User: The target is an ArnR1-like winged helix-turn-helix domain-containing protein from unclassified Thermoplasmatales, possibly just one domain of it: MNNQKLIDTYAKEVKKYMRQNRLNFIRNNERVRNKLGINRKQLSYALQYLNKTGFLEPWNHKIYQKAHSQN

The starting binder is an antibody Fv: VH: EVQLQQSGAELVKAGASVKLSCPASGLTSTDYLDHWVKQRPEQGLEWIGRIYPKNGKTKFDPKFQGKATITADTSSNTAYLQLSSLTSEDTAVYYCAREKPTLQSYWGQGTTLTVSS VL: DIQMTQSSSSFSVSLGDRVTITCKATEDIDGFVAWYQQKPGSAPRLLISGFFDLQTGVPSRFSGSGSGKDYTLSITSLQTEDVATYYCQQGYFAPETFGGGTKLEIK

Predicted complex (target, then binder):
Amino acid sequence: MNNQKLIDTYAKEVKKYMRQNRLNFIRNNERVRNKLGINRKQLSYALQYLNKTGFLEPWNHKIYQKAHSQN
Amino acid sequence: EVQLQQSGAELVKAGASVKLSCPASGLTSTDYLDHWVKQRPEQGLEWIGRIYPKNGKTKFDPKFQGKATITADTSSNTAYLQLSSLTSEDTAVYYCAREKPTLQSYWGQGTTLTVSS
Amino acid sequence: DIQMTQSSSSFSVSLGDRVTITCKATEDIDGFVAWYQQKPGSAPRLLISGFFDLQTGVPSRFSGSGSGKDYTLSITSLQTEDVATYYCQQGYFAPETFGGGTKLEIK
Repeated sequence: MNNQKLIDTYAKEVKKYMRQNRLNFIRNNERVRNKLGINRKQLSYALQYLNKTGFLEPWNHKIYQKAHSQN
Repeated sequence: EVQLQQSGAELVKAGASVKLSCPASGLTSTDYLDHWVKQRPEQGLEWIGRIYPKNGKTKFDPKFQGKATITADTSSNTAYLQLSSLTSEDTAVYYCAREKPTLQSYWGQGTTLTVSS
Repeated sequence: DIQMTQSSSSFSVSLGDRVTITCKATEDIDGFVAWYQQKPGSAPRLLISGFFDLQTGVPSRFSGSGSGKDYTLSITSLQTEDVATYYCQQGYFAPETFGGGTKLEIK
């Protein structure tokens, strides 16, 4: 399967999840993985993609926050 | 197939500035990151920074803050590296690399910069 | 900043050897390591991307492994074309730092 398309899909689902629940922070934990229906590696890819593209930024050890300049 | 064809070698005087270009072809996605990497003669690889061209956001290694500026022009599918206040320490080969969300990357052939006194 | 340490700067190797190159990060990088091959006068070639994904056109004798802070590149049955310098790079934190390189030389 094309991993790139899957990561794009998961990144969109993470954004949607954070928006719908009004979250400013997220981490790769079991609750988030269960809610999104994805495994640890898939969520790691999505979070790192959102970090590198500037939607998220590191807060502390493996916790990400929404970047201040996001509209 | 993504291909990065970097601009040609540069010979530039100390104290000046230079702007290196990295035009890409064969693009199949609009979501990518462009990186710049420095390699001094017979030395290792140093990450300079990256840009997300879609929104213009950049990140730099702190040691290149004030030295390097990274920009992109999405209409020409080209990334740029500008280096200011050149010294002999800036003599190096500069690579651009394009990264997909899957962390796969494609590299340019490198541009040799020589800084003369 | 994350430092990436390649403990050996060079190895003397023989054709057919199994070669293991190691890279240690100062922080847990969660499998976000890439491995590159570079020959003199050429750009780095991506061999293995994050989560040990072997790149198209790279021989199957190359593989990556590791977790946490400790990562390895393995080459089974070394060939003459494998003589090169090898770099690791972490992509988890900016700056996305490289290791210092490990040069393979034929005995």

Where do they meet?

Expert: Mainly along the target's helical stretch from Arg40 to Thr53, with further contacts near its N-terminus and at Gly54 and Lys62. All structures and binding outcomes here are predictions from modeled complexes, not measurements. Numbering is sequential along each chain; binder residues carry VH or VL, and the others are the target's. Each design is built on and compared with the template, the best design so far.

User: Does VH Y52K/T102I make a better or a worse binder?

Expert: A worse one, by prediction. In the template, VH Tyr52 rests on Thr53, and VH Thr102 on Asn3 and Gln4. The new design has no reliable pose, so neither substitution can be singled out.

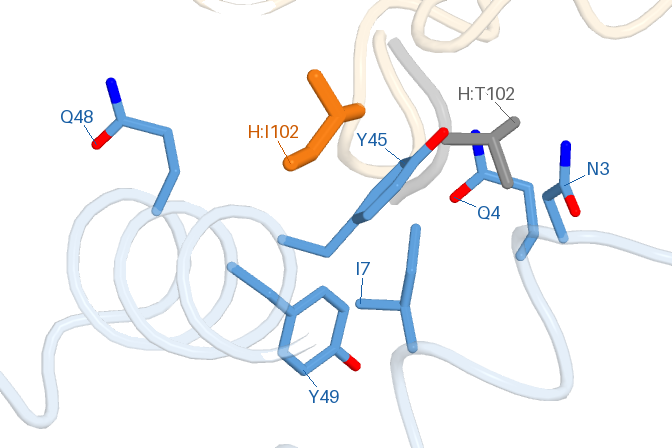
VH T102I near Asn3, Gln4 and Tyr45, with the old side chain gray, the new one orange and target residues blue. The close-ups each come from a single predicted structure, whose polar contacts are dashed; the text follows the consensus of the predictions, so the two can differ.

User: Would VH R50W/T102F be worth keeping?

Expert: Not especially; predicted binding barely changes. VH Trp50 lies against Lys52, as the arginine does. VH Phe102 leaves Asn3 and Gln4 for Tyr45, Gln48, Tyr49 and Lys52, and VL Phe93 picks up Tyr64. The added contacts bring no net gain, though one substitution could be masking the other.

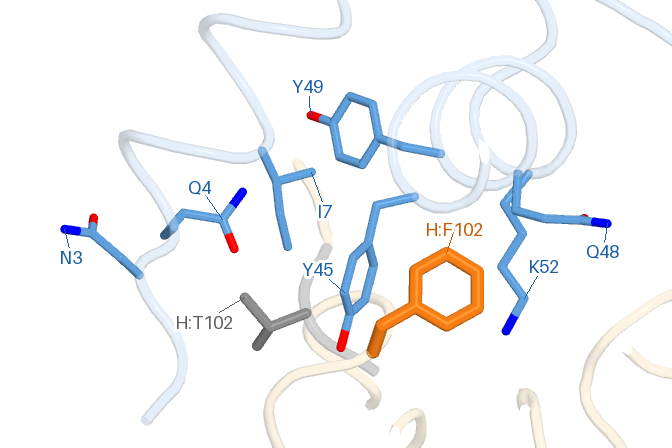
VH T102F with Gln4, Tyr45, Gln48, Tyr49 and Lys52.

User: Is VH T102Y an upgrade?

Expert: Yes, a predicted upgrade, and it becomes the template. VH Tyr102 trades the threonine's N-terminal contacts for Tyr45, Gln48 and Lys52, and hydrogen-bonds to Gln48. VH Leu103 now meets Gln4, and VL Phe93 meets Tyr64. The longer side chain probably helps by reaching helix surface that threonine cannot.

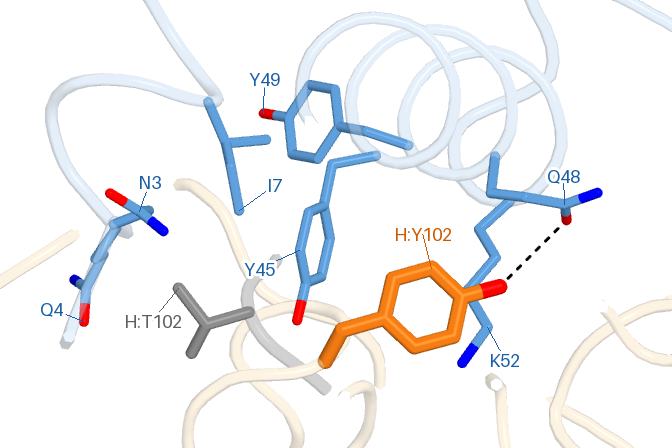
VH T102Y with Gln4, Tyr45, Gln48 and Lys52.

User: Is the binder better or worse with VH K100Q?

Expert: Neither; predicted binding stays comparable. Lysine and glutamine both only graze Gln4, so the charge seems to matter little. Nearby, VH Pro101 exchanges Tyr49 for Gln4, and VH Leu103 loses Gln4.

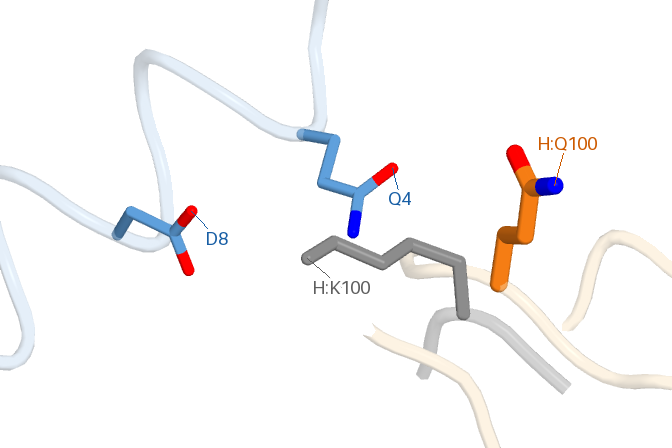
VH K100Q near Gln4 and Asp8.

User: Is VL F32A/E96Y worth adopting?

Expert: No, predicted binding declines sharply. VL Phe32 covers Ser44, Tyr45 and Gln48, while VL Glu96 forms a salt bridge with Lys52. The design removes both ring and charge, and no dependable pose emerges. Either loss could be responsible.

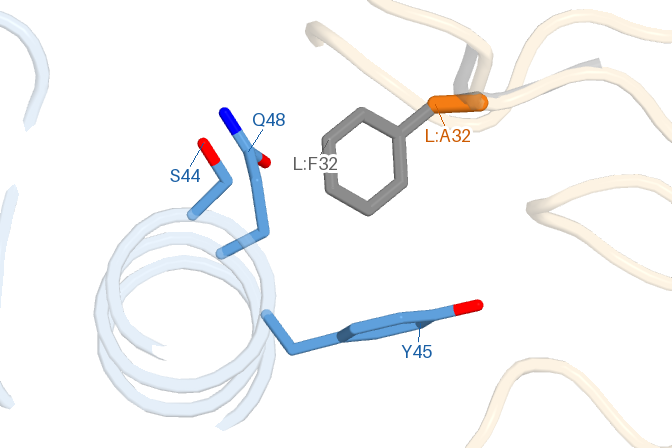
VL F32A near Ser44, Tyr45 and Gln48, with the variant laid onto the template's pose.

User: Would VL Y92S be an upgrade?

Expert: More of a sidegrade in the predictions. VL Tyr92 leans on Gln48 and hydrogen-bonds to it through its own backbone. Serine gives up the packing but keeps that bond and adds another from the backbone to Asn51, which suggests the ring is dispensable.

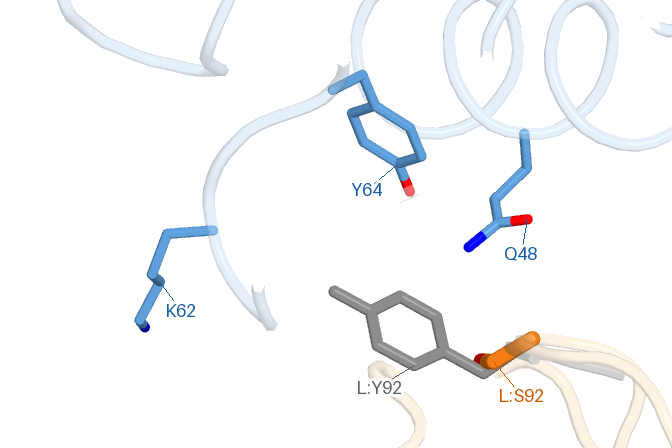
VL Y92S with Gln48, Lys62 and Tyr64.

User: Does VH L33Q with VL F93L bind better or worse?

Expert: Far worse, by prediction. In the template, VH Leu33 sits against Lys52, and VL Phe93 against Pro58 and Tyr64. Making one polar and the other smaller may weaken both nonpolar contacts, but the modeled pose is too uncertain to tell.

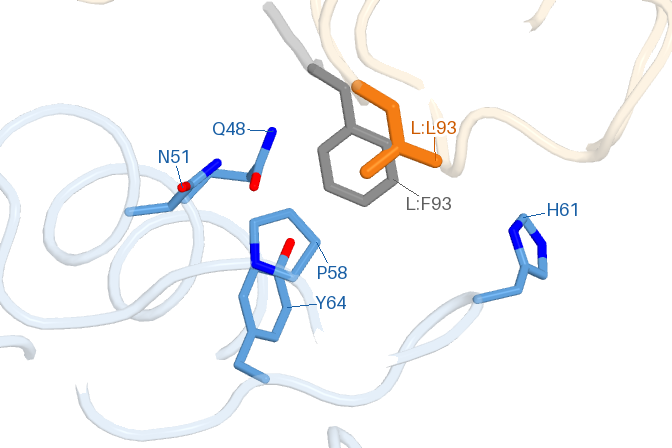
VL F93L near Pro58 and Tyr64.

User: Would VH N55D be worth keeping?

Expert: Not especially; expected binding hardly moves. VH Asn55 hydrogen-bonds to the backbone of Thr53, whereas aspartate, whose side chain cannot donate such a bond, only brushes it. Packing of VH Lys57 on Gly54 and VL Phe93 on Tyr64 also disappears, so these contacts seem to contribute little.

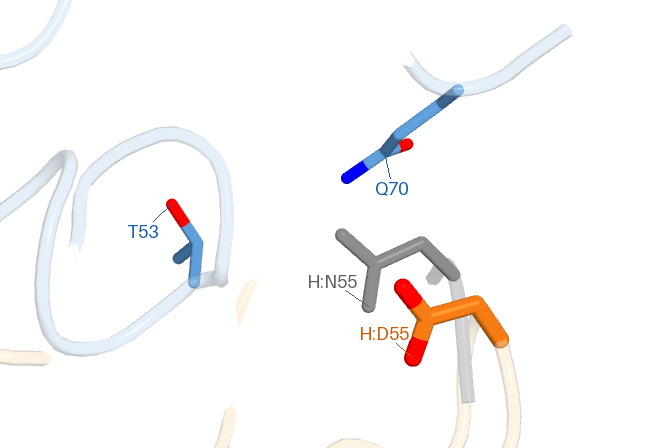
VH N55D near Thr53 and Gln70.

User: Is VH K100E an upgrade?

Expert: No, a predicted sidegrade. Glutamate skims Gln4 just as lysine does, while VH Tyr102 gains packing on Tyr49 and a hydrogen bond to its backbone. Positive, neutral and negative side chains fare alike at VH 100, probably because they hardly engage the target.

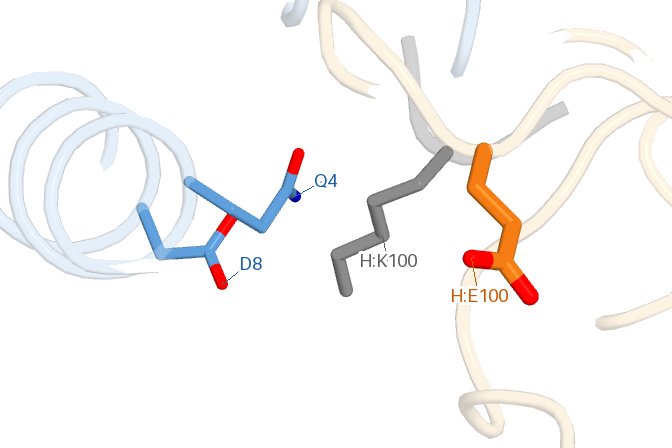
VH K100E near Gln4 and Asp8.

User: Does VL D30Y make it better or worse?

Expert: Much worse, the predictions say. VL Asp30 forms a salt bridge with Arg40 and a hydrogen bond with Ser44; with tyrosine, the complex has no convincing pose. As this is the only substitution, the likely reading is that a compact acid suits this basic patch better than a bulky neutral ring.

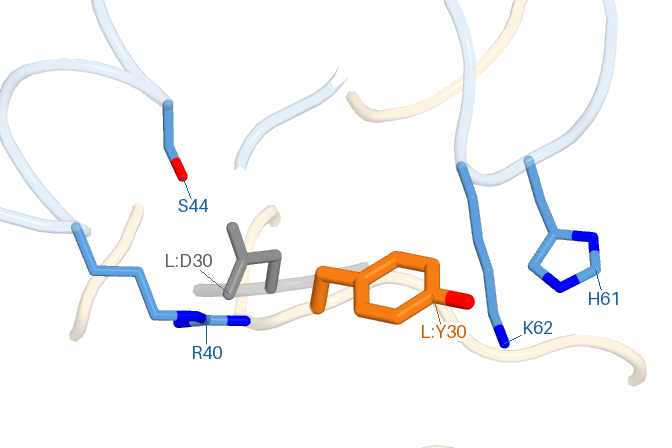
VL D30Y near Arg40, Ser44 and Lys62.

User: Is VH L103F with VL Y92R worth adopting?

Expert: No, predicted binding falls steeply. The template has VH Leu103 against Asn3 and Gln4, and VL Tyr92 against Gln48; the new arrangement is unresolved. Since serine is tolerated at VL 92, added bulk at VH 103 or a positive charge near Lys62 is a likelier cause than losing the ring.

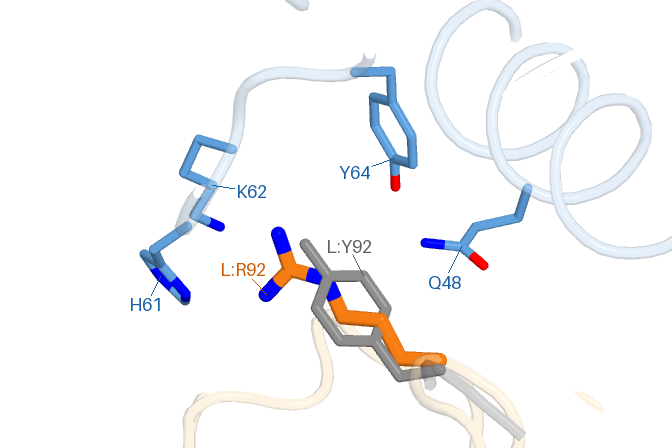
VL Y92R near Gln48, Lys62 and Tyr64, with the variant laid onto the template's pose.

User: Is VH L33T/R50K an upgrade?

Expert: No, a large predicted downgrade, with no trustworthy pose. VH Leu33 and VH Arg50 both press on Lys52. Threonine offers less nonpolar surface and lysine lacks arginine's flat end, so either might cradle that residue less well.

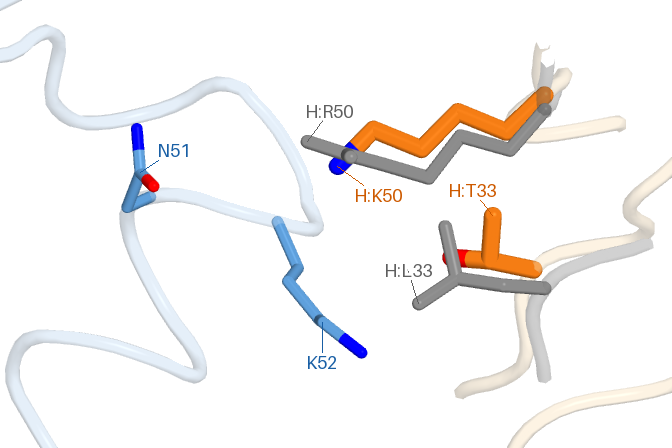
VH L33T/R50K near Asn51 and Lys52, with the variant laid onto the template's pose.

User: Does VH Y52H with VL F32Y give a better or a worse binder?

Expert: A worse one, as modeled. VH Tyr52 normally touches Thr53, and VL Phe32 covers Ser44, Tyr45 and Gln48. Both positions stay aromatic, yet the pose becomes uncertain. Ring size or polarity may matter at one or both.

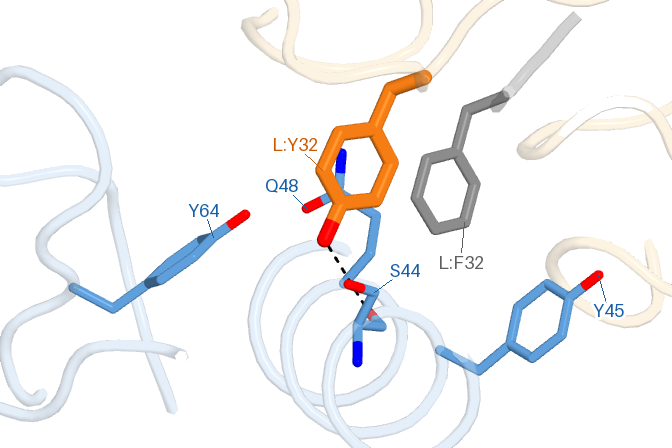
VL F32Y near Ser44, Tyr45 and Gln48.

User: Would VH Y52R with VL D53G be worth keeping?

Expert: No, predicted binding drops heavily, and no clear pose remains. VH Tyr52 gives up the ring that rests on Thr53, while VL Asp53 only grazes Tyr45 to begin with. Every design replacing VH Tyr52 fares worse, which hints that it matters, though each carries a second substitution.

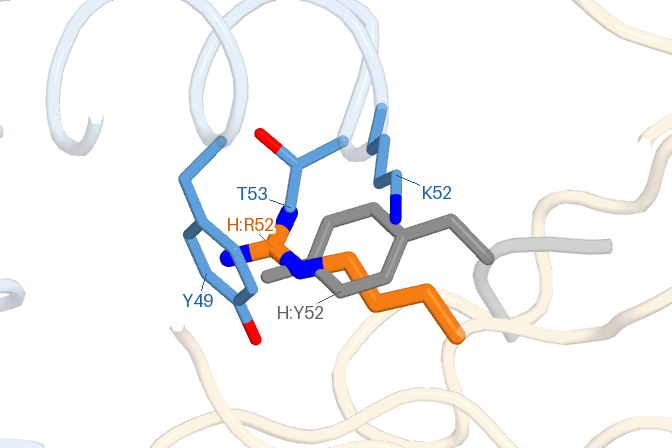
VH Y52R near Tyr49, Lys52 and Thr53.

User: Is VH Y102K an upgrade?

Expert: No, a predicted sidegrade, but in a different pose. The tyrosine's contacts with Tyr45, Gln48 and Lys52 give way to a hydrogen bond between the backbones of VH Lys102 and Trp59. That says little about whether lysine suits the original site, and the tyrosine stays.

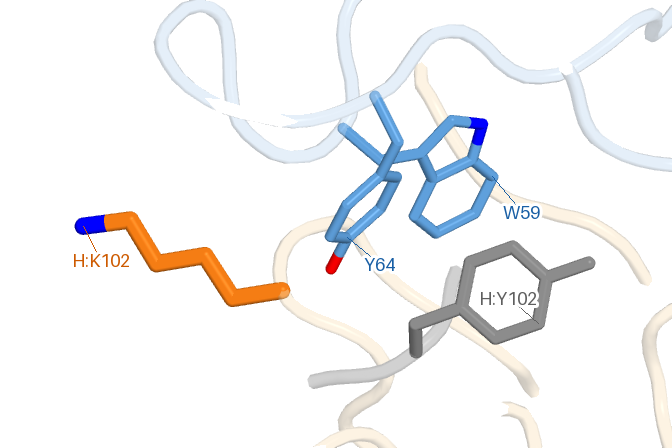
VH Y102K near Trp59 and Tyr64, with the old binder laid onto the new pose.

User: Is binding better or worse with VH L33F/R50K?

Expert: Far worse, by prediction. Two residues that flank Lys52 are replaced again, and again no pose is credible. Both designs with VH R50K suffer, but so do all those replacing VH Leu33, so the cause stays open.

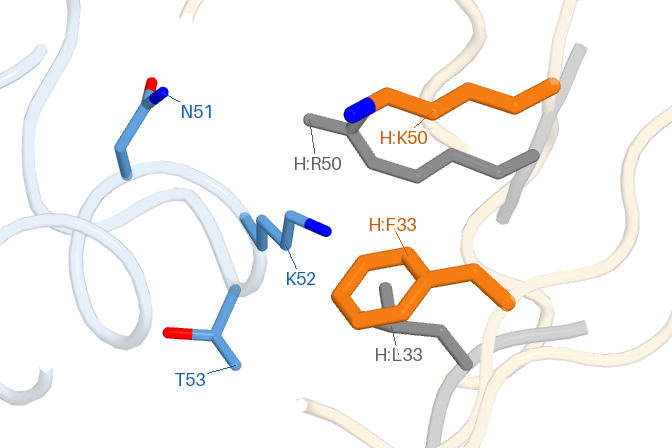
VH L33F/R50K near Asn51, Lys52 and Thr53.

User: Is VH Y102M worth adopting?

Expert: Yes, predicted binding improves, and this becomes the template. VH Met102 keeps the tyrosine's packing on Tyr45, Gln48 and Lys52 and adds Tyr49, without the hydrogen bond to Gln48. That bond therefore looks optional, and a flexible nonpolar chain may fit between the target's rings more easily.

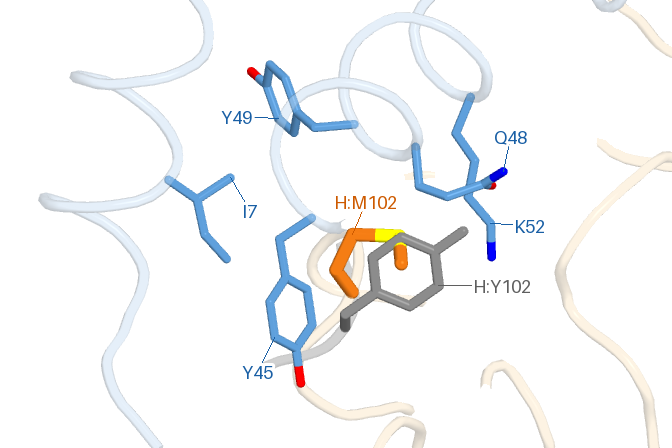
VH Y102M with Tyr45, Gln48, Tyr49 and Lys52.

User: Is VH K57Y/K100Y an upgrade?

Expert: Yes, a predicted upgrade, and both are carried forward. VH Lys57 touches Gly54 and hydrogen-bonds to its backbone; tyrosine instead spreads over Lys52, Thr53 and Gly54. VH Tyr100 makes no lasting target contact, where lysine grazes Gln4. VH Tyr52 gains packing and a hydrogen bond with Tyr49, while VH Met102 gains Ile7 and loses Gln48, Tyr49 and Lys52. The contacts point toward VH Tyr57, but an indirect effect of VH Tyr100 cannot be excluded.

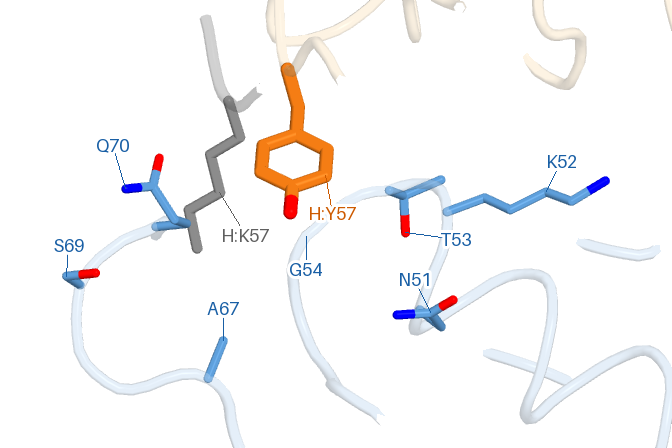
VH K57Y with Lys52, Thr53 and Gly54.

User: Which design is best overall?

Expert: That one, which differs from the start by VH K57Y/K100Y/T102M. It is predicted to bind far better than the starting Fv, with moderate confidence in the modeled interface.

Its sequence is: VH: EVQLQQSGAELVKAGASVKLSCPASGLTSTDYLDHWVKQRPEQGLEWIGRIYPKNGYTKFDPKFQGKATITADTSSNTAYLQLSSLTSEDTAVYYCAREYPMLQSYWGQGTTLTVSS VL: DIQMTQSSSSFSVSLGDRVTITCKATEDIDGFVAWYQQKPGSAPRLLISGFFDLQTGVPSRFSGSGSGKDYTLSITSLQTEDVATYYCQQGYFAPETFGGGTKLEIK

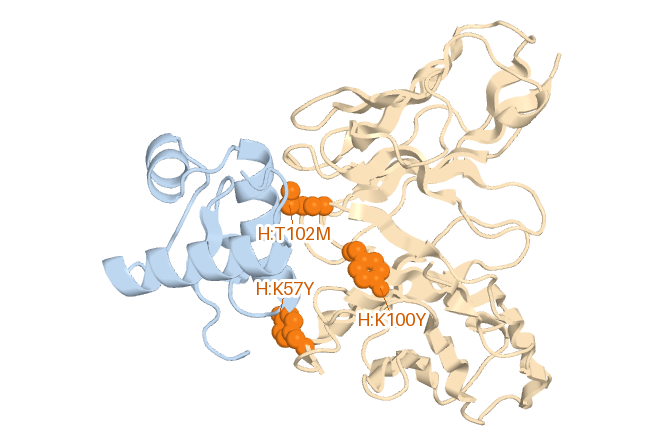
The whole final complex, with the target pale blue, the binder pale orange and side chains that differ from the start as orange spheres.

User: What does this target want from a binder?

Expert: The predictions favor nonpolar packing along its helices, with acids placed against its basic residues. VH 102 does best with methionine, which ends up against Ile7, Tyr10, Gln42 and Tyr45. VL Phe32 and VL Phe51 cover Ser44 and Tyr45, VL Phe93 meets Pro58, and VH Pro101 lies on Ile7 and Tyr49. VH Tyr52 and VH Tyr57 cover Tyr49 and the stretch from Lys52 to Gly54.

Lys52 is a hub, flanked by VH Leu33 and VH Arg50 and paired with VH Glu99 and VL Glu96. VL Asp30 pairs with Arg40 and Lys62, VL Asp28 with Lys62, and VL Asp53 with Lys41. Several of these positions are never varied, so their case rests on modeled contacts alone.

VH 55, VH 100 and VL 92 accept some change. The clearest thing to avoid is trading the acid at VL 30 for a bulky neutral ring. The predictions also discourage replacing VH Leu33, VH Tyr52 or VL Phe32, or putting lysine at VH 50, though that evidence comes only from paired substitutions.